# Mutating a minibinder against a HEPN AbiU2-like protein

The target was a HEPN AbiU2-like domain-containing protein from Gammaproteobacteria.

Target sequence: MAKHMLSGSNQKRYFARFYLEAIENMEHDESVINRKALLAAHRESCLFHLVGAYRCFIWEVANTYDEPYDGSTSLGEFLQQASDRGKSISELQRVYQLESNQGSWLNDMIRVWQQINQVNPQANSTPKEAVNLNAIEVRVMTDIDEFAQLHDWYNNLSNMIDEIRQLLSEW

Starting binder sequence: NSDERIDEAMDELAEIADKYGDEEARALAQKKIDEVRSTKDLKKRKKLKSKALNAVLSLAGKKSKEFEDAVFQLAYNYDYDN

Predicted complex (target, then binder):
């Protein structure tokens, strides 16, 4: 029985909300020790739950069509396999088109998540002093308004889920 | 047991909507609760319960953090029932 998959999308969005609130509260709090590292960890955790909610939602829609989706394949591969079996899942085809559209919020979210989960190259032979300067400069140069980005992704994901759930509820 | 869990979830949904919701939210919640309560088939009741939680969750997210949090917690507690 797949009851955990139905509730997984809501649960993971709820968890993402915990991290969004924590990031917002901590972002400008100078009393927080190791604030930059804590924010980075919280941002990655928030994104992990957003992508998890998205994946659980894909399963939710697929399950409505009685199509097995276990997350082992890409959405594109899953939709091709369903099509080969004579099934058209129009709601997921629209999601896939959005995910594939460079510049969309969904494409951006998945791309950033993939980058964070890549295996990093090994440290080069740069001297320790140069390595320290590069590490400091890189962290400063990547200081963007990541809370606003994560919050926008949360809102867009929530809106997409609500719209598709409304369409499916007419069955 | 499962019917009792569904009824408990609908009772709690009504309480949450009464405590945190406006007129629109209370009306939506009551409509969805009535649909569940008027249904006898357990499989259909489970489906309607999930739809009720999702519909109120969507509206709550547009109203306030406290309302949304309460519905999220309710969904966490009861959305797993079969």
């Amino acid at each position: 029985m797949a009851k955990h998959m139905l509730s997984g999308s809501n649960q993971k969005r709820y968890f993402a909300r915990f991290y969004l609130e924590a990031i917002e509260n901590m972002e400008h709090d100078e009393s927080v020790i190791n604030r930059k590292a804590l924010l980075a960890a919280h941002r990655e955790s928030c994104l992990f739950h957003l992508v998890g909610a998205y994946r659980c939602f894909i399963w939710e829609v697929a399950n409505t069509y009685d199509e097995p989706y276990d997350g082992s394949t890409s959405l594109g591969e899953f939709l091709q396999q369903a099509s080969d079996r004579g099934k058209s899942i129009s709601e997921l085809q629209r999601v896939y088109q959005l995910e594939s559209n460079q510049g969309s919020w969904l494409n951006d979210m998945i791309r950033v998540w993939q980058q964070i989960n890549q295996v990093n190259p090994q440290a080069n032979s740069t001297p320790k002093e140069a390595v320290n300067l590069n590490a400091i400069e890189v962290r400063v140069m990547t200081d963007i308004d990541e809370f606003a980005q994560l919050h926008d992704w949360y809102n867009n994901l929530s809106n997409m889920i609500d719209e598709i759930r409304q369409l499916l509820s007419e069955w | 047991n499962s019917d009792e869990r569904i009824d408990e979830a609908m009772d709690e949904l009504a309480e949450i909507a009464d405590k945190y919701g406006d007129e629109e939210a209370r009306a939506l919640a009551q409509k969805k609760i009535d649909e569940v309560r008027s249904t006898k088939d357990l499989k259909k009741r489970k489906k309607l319960k999930s739809k009720a939680l999702n519909a109120v969750l969507s509206l709550a997210g547009k109203k306030s953090k406290e309302f949304e949090d309460a519905v999220f917690q309710l969904a966490y507690n009861y959305d797993y029932d079969n």

All structures and effects on binding described here were predicted by computer, not measured in a laboratory.

## Round 1: tyrosine in place of Asn54

Tyrosine in place of the binder's Asn54 gave a much poorer predicted binder than the starting design, the first template. From helix 3, Asn54 had hydrogen-bonded to target Asn10 and Arg165 and rested against that arginine. The variant could not be placed reliably, perhaps because a bulky ring could not reproduce this compact polar bridge.

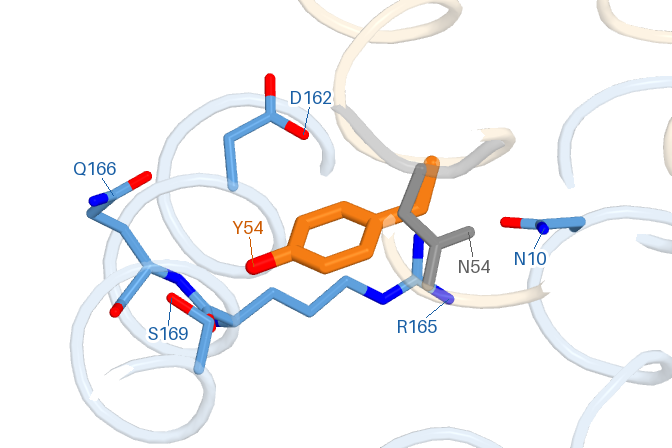
Tyrosine (orange) in place of binder Asn54 (gray), overlaid on the template's pose, with target residues including Asn10 and Arg165 in blue. These views use one predicted model apiece and draw its polar contacts as dashes; the text follows the consensus of the predictions, so the two can differ.

## Round 2: methionine in place of Asn54

With methionine in place of Asn54, the design was a poorer predicted binder. Its position on the target was uncertain. Methionine is flexible but has no amide, so it probably forfeited the hydrogen bonds to target Asn10 and Arg165.

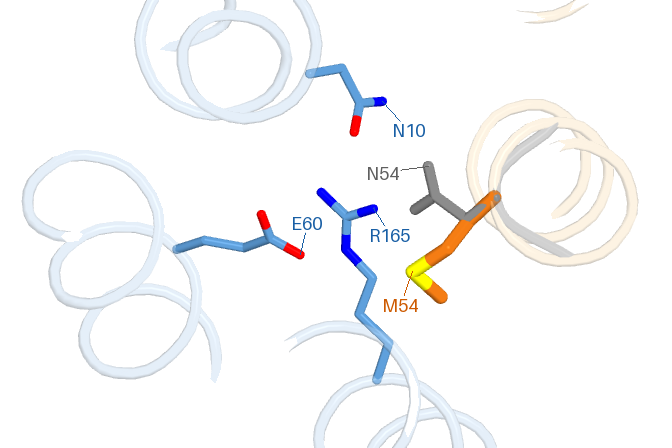
Methionine in place of binder Asn54, overlaid on the template's pose beside target Asn10, Glu60 and Arg165.

## Round 3: aspartate in place of Glu68, valine in place of Asp79

Two helix 4 mutations, aspartate in place of Glu68 and valine in place of Asp79, produced a poorer predicted binder. Glu68 had formed a salt bridge with target Arg17 and a hydrogen bond with target Tyr154, while Asp79 had lain against target Ser7. No dependable complex emerged. Shorter reach at 68 or lost polarity at 79 could each have been responsible.

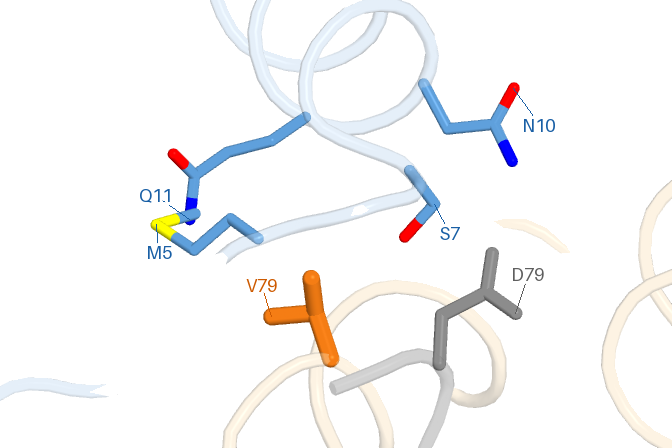
Valine in place of binder Asp79, near target Ser7, Asn10 and Gln11.

## Round 4: arginine in place of Lys51, glutamine in place of Asn54

Arginine in place of Lys51 and glutamine in place of Asn54 made the design a far poorer predicted binder. Lys51, on helix 3, had only grazed target Ser169. Glutamine's extra carbon may have pushed its amide out of line with target Asn10 and Arg165, but the new contacts were uncertain and neither mutation was tested alone.

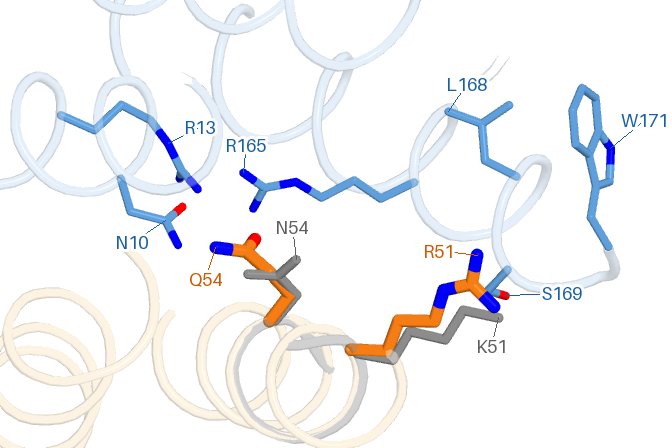
Arginine and glutamine in place of binder Lys51 and Asn54, overlaid on the template's pose near target Asn10, Arg165 and Ser169.

## Round 5: leucine in place of Phe72

Leucine in place of Phe72 yielded a poorer predicted binder. The helix 4 ring had nestled against target Asn10, Arg13 and Tyr14. The variant found no convincing fit, suggesting that a smaller, branched side chain could not replace that flat aromatic surface.

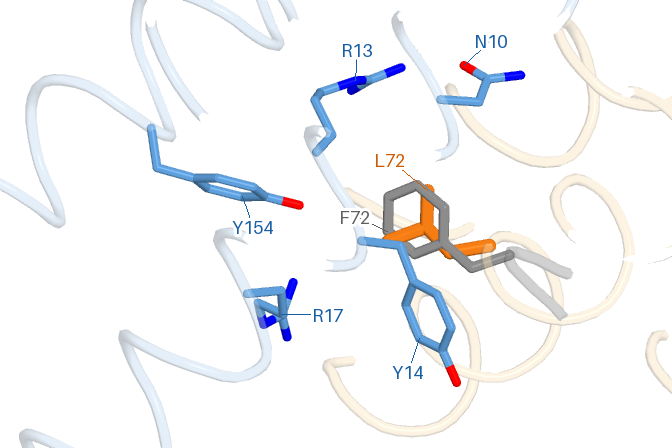
Leucine in place of binder Phe72, with target Asn10, Arg13 and Tyr14.

## Round 6: alanine in place of Leu57

The design carrying alanine in place of Leu57 was a poorer predicted binder. Leu57, on helix 3, had merely brushed target Asn10 and Arg13, which hardly explained why the variant lacked a reliable placement. The leucine may have supported neighbouring interface side chains.

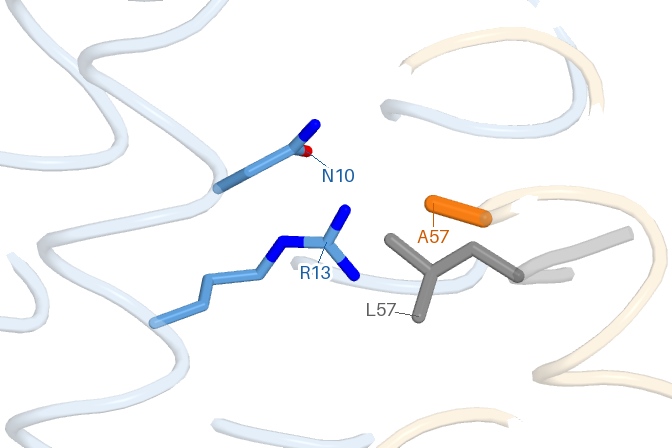
Alanine in place of binder Leu57, beside target Asn10 and Arg13.

## Round 7: aspartate in place of Ser58

Putting aspartate in place of Ser58 led to a poorer predicted binder. This helix 3 serine had sat against target Asp162 and hydrogen-bonded to it. The new arrangement was uncertain, but two negative carboxylates so close together would probably repel.

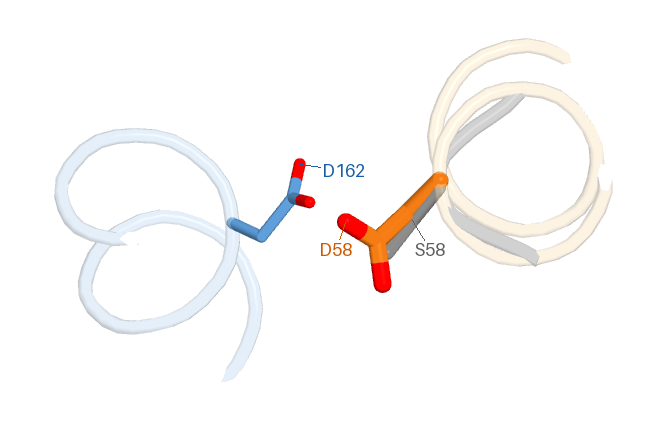
Aspartate in place of binder Ser58, overlaid on the template's pose beside target Asp162.

## Round 8: lysine in place of Glu68, isoleucine in place of Gln73

Lysine in place of Glu68, together with isoleucine in place of Gln73, gave a much poorer predicted binder. Glu68 had engaged target Arg17 and Tyr154, whereas Gln73, also on helix 4, had scarcely reached target Tyr14. No trustworthy complex resulted. A positive charge facing the arginine was the likelier culprit, though the pairing left that unproven.

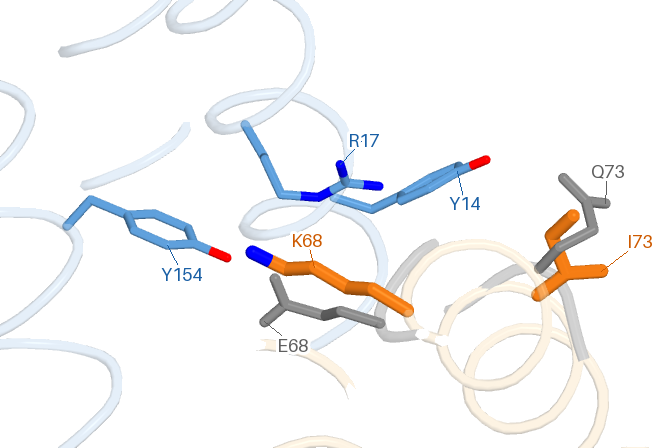
Lysine and isoleucine in place of binder Glu68 and Gln73, with target Tyr14, Arg17 and Tyr154.

## Round 9: histidine in place of Asp79

Histidine in place of Asp79 left the design a poorer predicted binder. Asp79 had leaned on target Ser7, and histidine's contacts could not be established. A small hydrogen-bond acceptor may have suited the serine's hydroxyl better than a larger ring did.

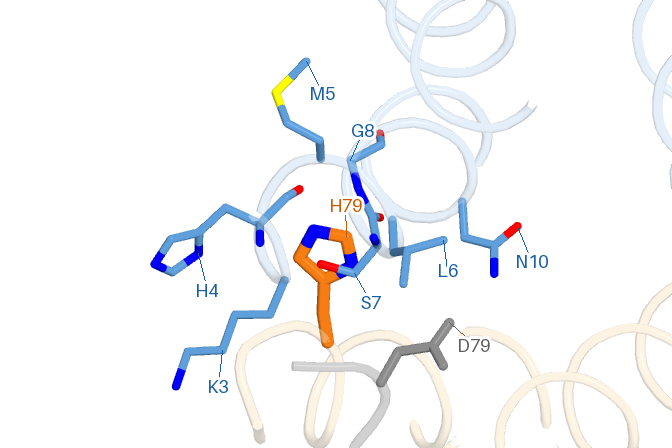
Histidine in place of binder Asp79, overlaid on the template's pose near target Met5, Ser7 and Asn10.

## Round 10: lysine in place of Leu59

Lysine in place of Leu59 made a better predicted binder, which became the template. Neither side chain at this helix 3 position touched the target consistently, so contacts did not explain the gain. An effect on the binder's own surface or fold was possible.

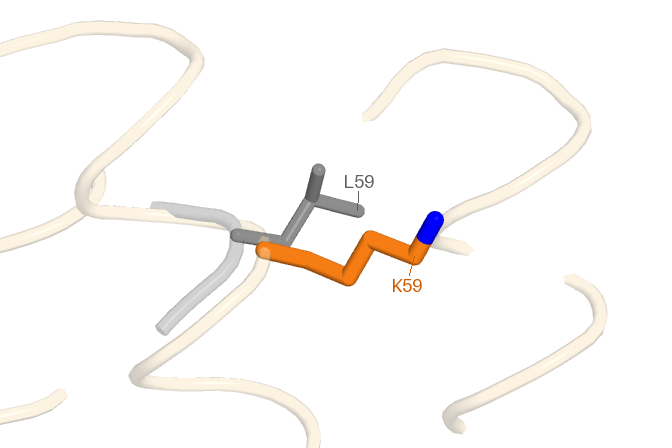
Lysine in place of binder Leu59, with no target residue near enough to draw.

## Round 11: aspartate in place of Ala75

With aspartate in place of Ala75, the design was a better predicted binder, and the mutation joined Lys59 in the template. Alanine had made no lasting target contact from helix 4, while aspartate hydrogen-bonded to target Asn10. Giving that asparagine another polar partner plausibly accounted for the improvement.

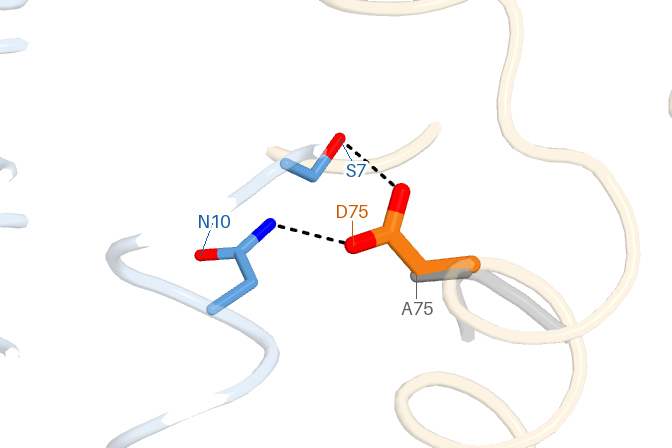
Aspartate in place of binder Ala75, near target Ser7 and Asn10.

## Round 12: glycine in place of Asp69, methionine in place of Gln73

Glycine in place of Asp69 and methionine in place of Gln73 produced a better predicted binder, and both entered the template. Asp69, on helix 4, had formed a salt bridge with target Arg17 but also lay near the negative target Glu21. Glycine only skimmed target Tyr14 and Arg17, and methionine touched that tyrosine as lightly as glutamine had.

Nearby, binder Phe72 gained packing against target Arg17, and binder Lys65 exchanged its own packing on that arginine for a backbone hydrogen bond. Relieved repulsion and this rearrangement may have outweighed the lost salt bridge, although neither mutation could be credited separately.

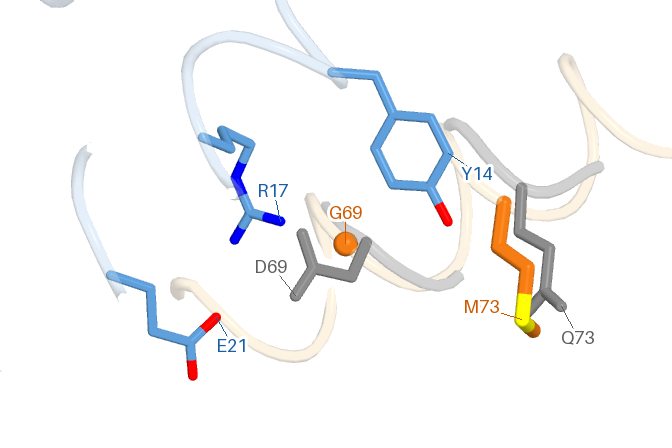
Glycine and methionine in place of binder Asp69 and Gln73, with target Tyr14, Arg17 and Glu21.

## Round 13: tryptophan in place of Phe72

Tryptophan in place of Phe72 resulted in a far poorer predicted binder. The template's phenylalanine had fitted among target Asn10, Arg13, Tyr14 and Arg17, whereas the variant had no well-defined position. Since smaller leucine had also fared worse, the site appeared to select for shape as well as hydrophobicity.

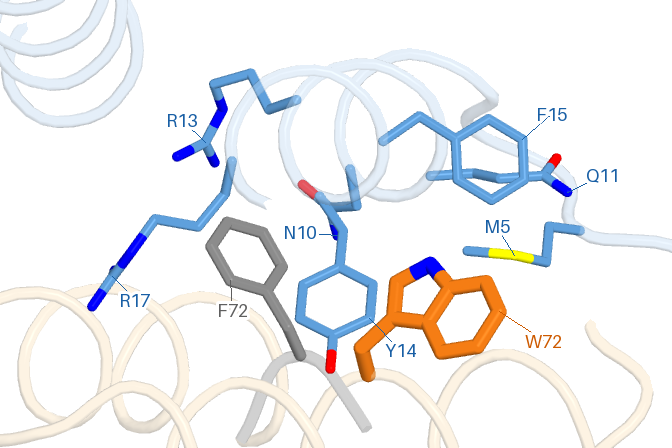
Tryptophan in place of binder Phe72, among target Asn10, Arg13, Tyr14 and Arg17.

## Round 14: serine in place of Ala55

Serine in place of Ala55 gave a comparable predicted binder, so the template kept alanine. Neither residue contacted the target steadily from helix 3, and the added hydroxyl apparently found no partner there.

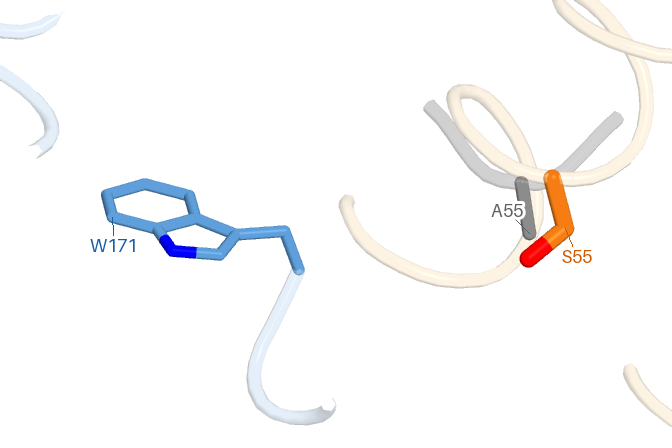
Serine in place of binder Ala55, with target Trp171.

## Round 15: lysine in place of Ala27

With lysine in place of Ala27, the design was about as good a predicted binder as the template, which was retained. This helix 2 position lay away from the interface, where a new charge presumably mattered little.

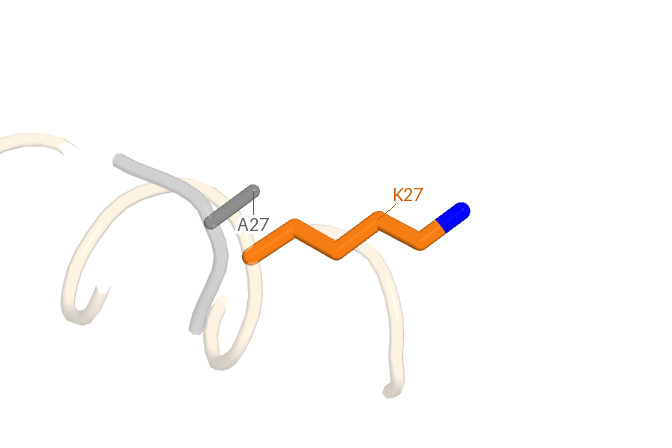
Lysine in place of binder Ala27, with no target residue within drawing range.

## Round 16: glutamate in place of Asp18, serine in place of Ala55

Combining glutamate in place of Asp18 with serine in place of Ala55 made neither a clearly better nor a poorer predicted binder, and the pair was not adopted. The helix 1 mutation at 18 preserved the charge, and both positions lacked persistent target contacts before and after.

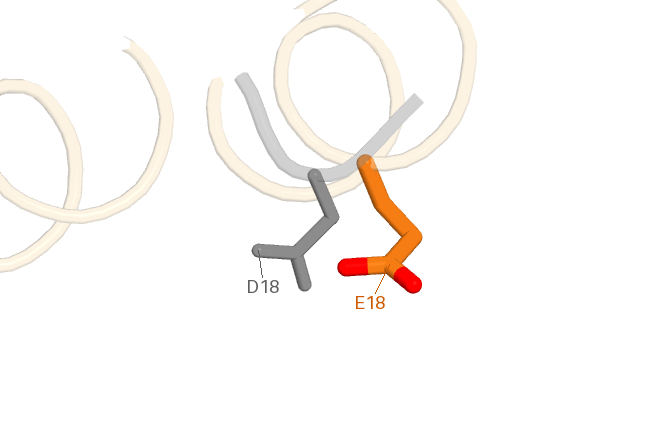
Glutamate in place of binder Asp18, with no target residue close enough to show.

## The final design

The best design was the template from round 12, carrying Lys59, Gly69, Met73 and Asp75. It was a far better predicted binder than the start, with a confidently modelled interface.

Final binder sequence: NSDERIDEAMDELAEIADKYGDEEARALAQKKIDEVRSTKDLKKRKKLKSKALNAVLSKAGKKSKEFEGAVFMLDYNYDYDN

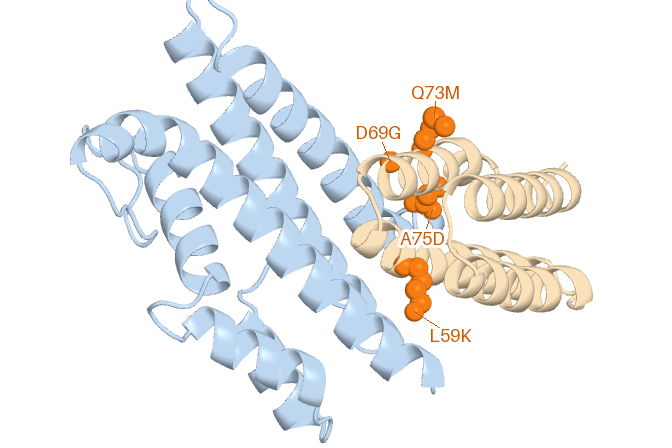
The final complex, with the target pale blue, the binder pale orange and the side chains that differ from the start as orange spheres.

## What this target wants from a binder

The predictions favored an interface carried by binder helices 3 and 4. Helix 3 needed compact, neutral polar groups: asparagine at 54 bridging target Asn10 and Arg165, and serine at 58 bonding to target Asp162. Leucine was preferred to alanine at 57.

On helix 4, they favored glutamate at 68 for target Arg17 and Tyr154, phenylalanine at 72 against target Asn10, Arg13, Tyr14 and Arg17, and aspartate at 79, which finally hydrogen-bonded to target Ser7. Two binder residues that were never mutated also made contacts: Lys65 engaged target Arg17 and formed a salt bridge with target Glu24, and Tyr76 lay against target Gln11, Tyr14 and Phe15.

The binder's predicted gains came from Lys59, from Gly69 and Met73 as a pair, and from Asp75, although its bond to target Asn10 was not among the final design's main contacts. The predictions argued against longer side chains at 54, an acid at 58, a smaller or larger side chain at 72 and histidine at 79. Less certainly, because those mutations came in pairs, they also disfavored shortening the acid at 68 or reversing its charge.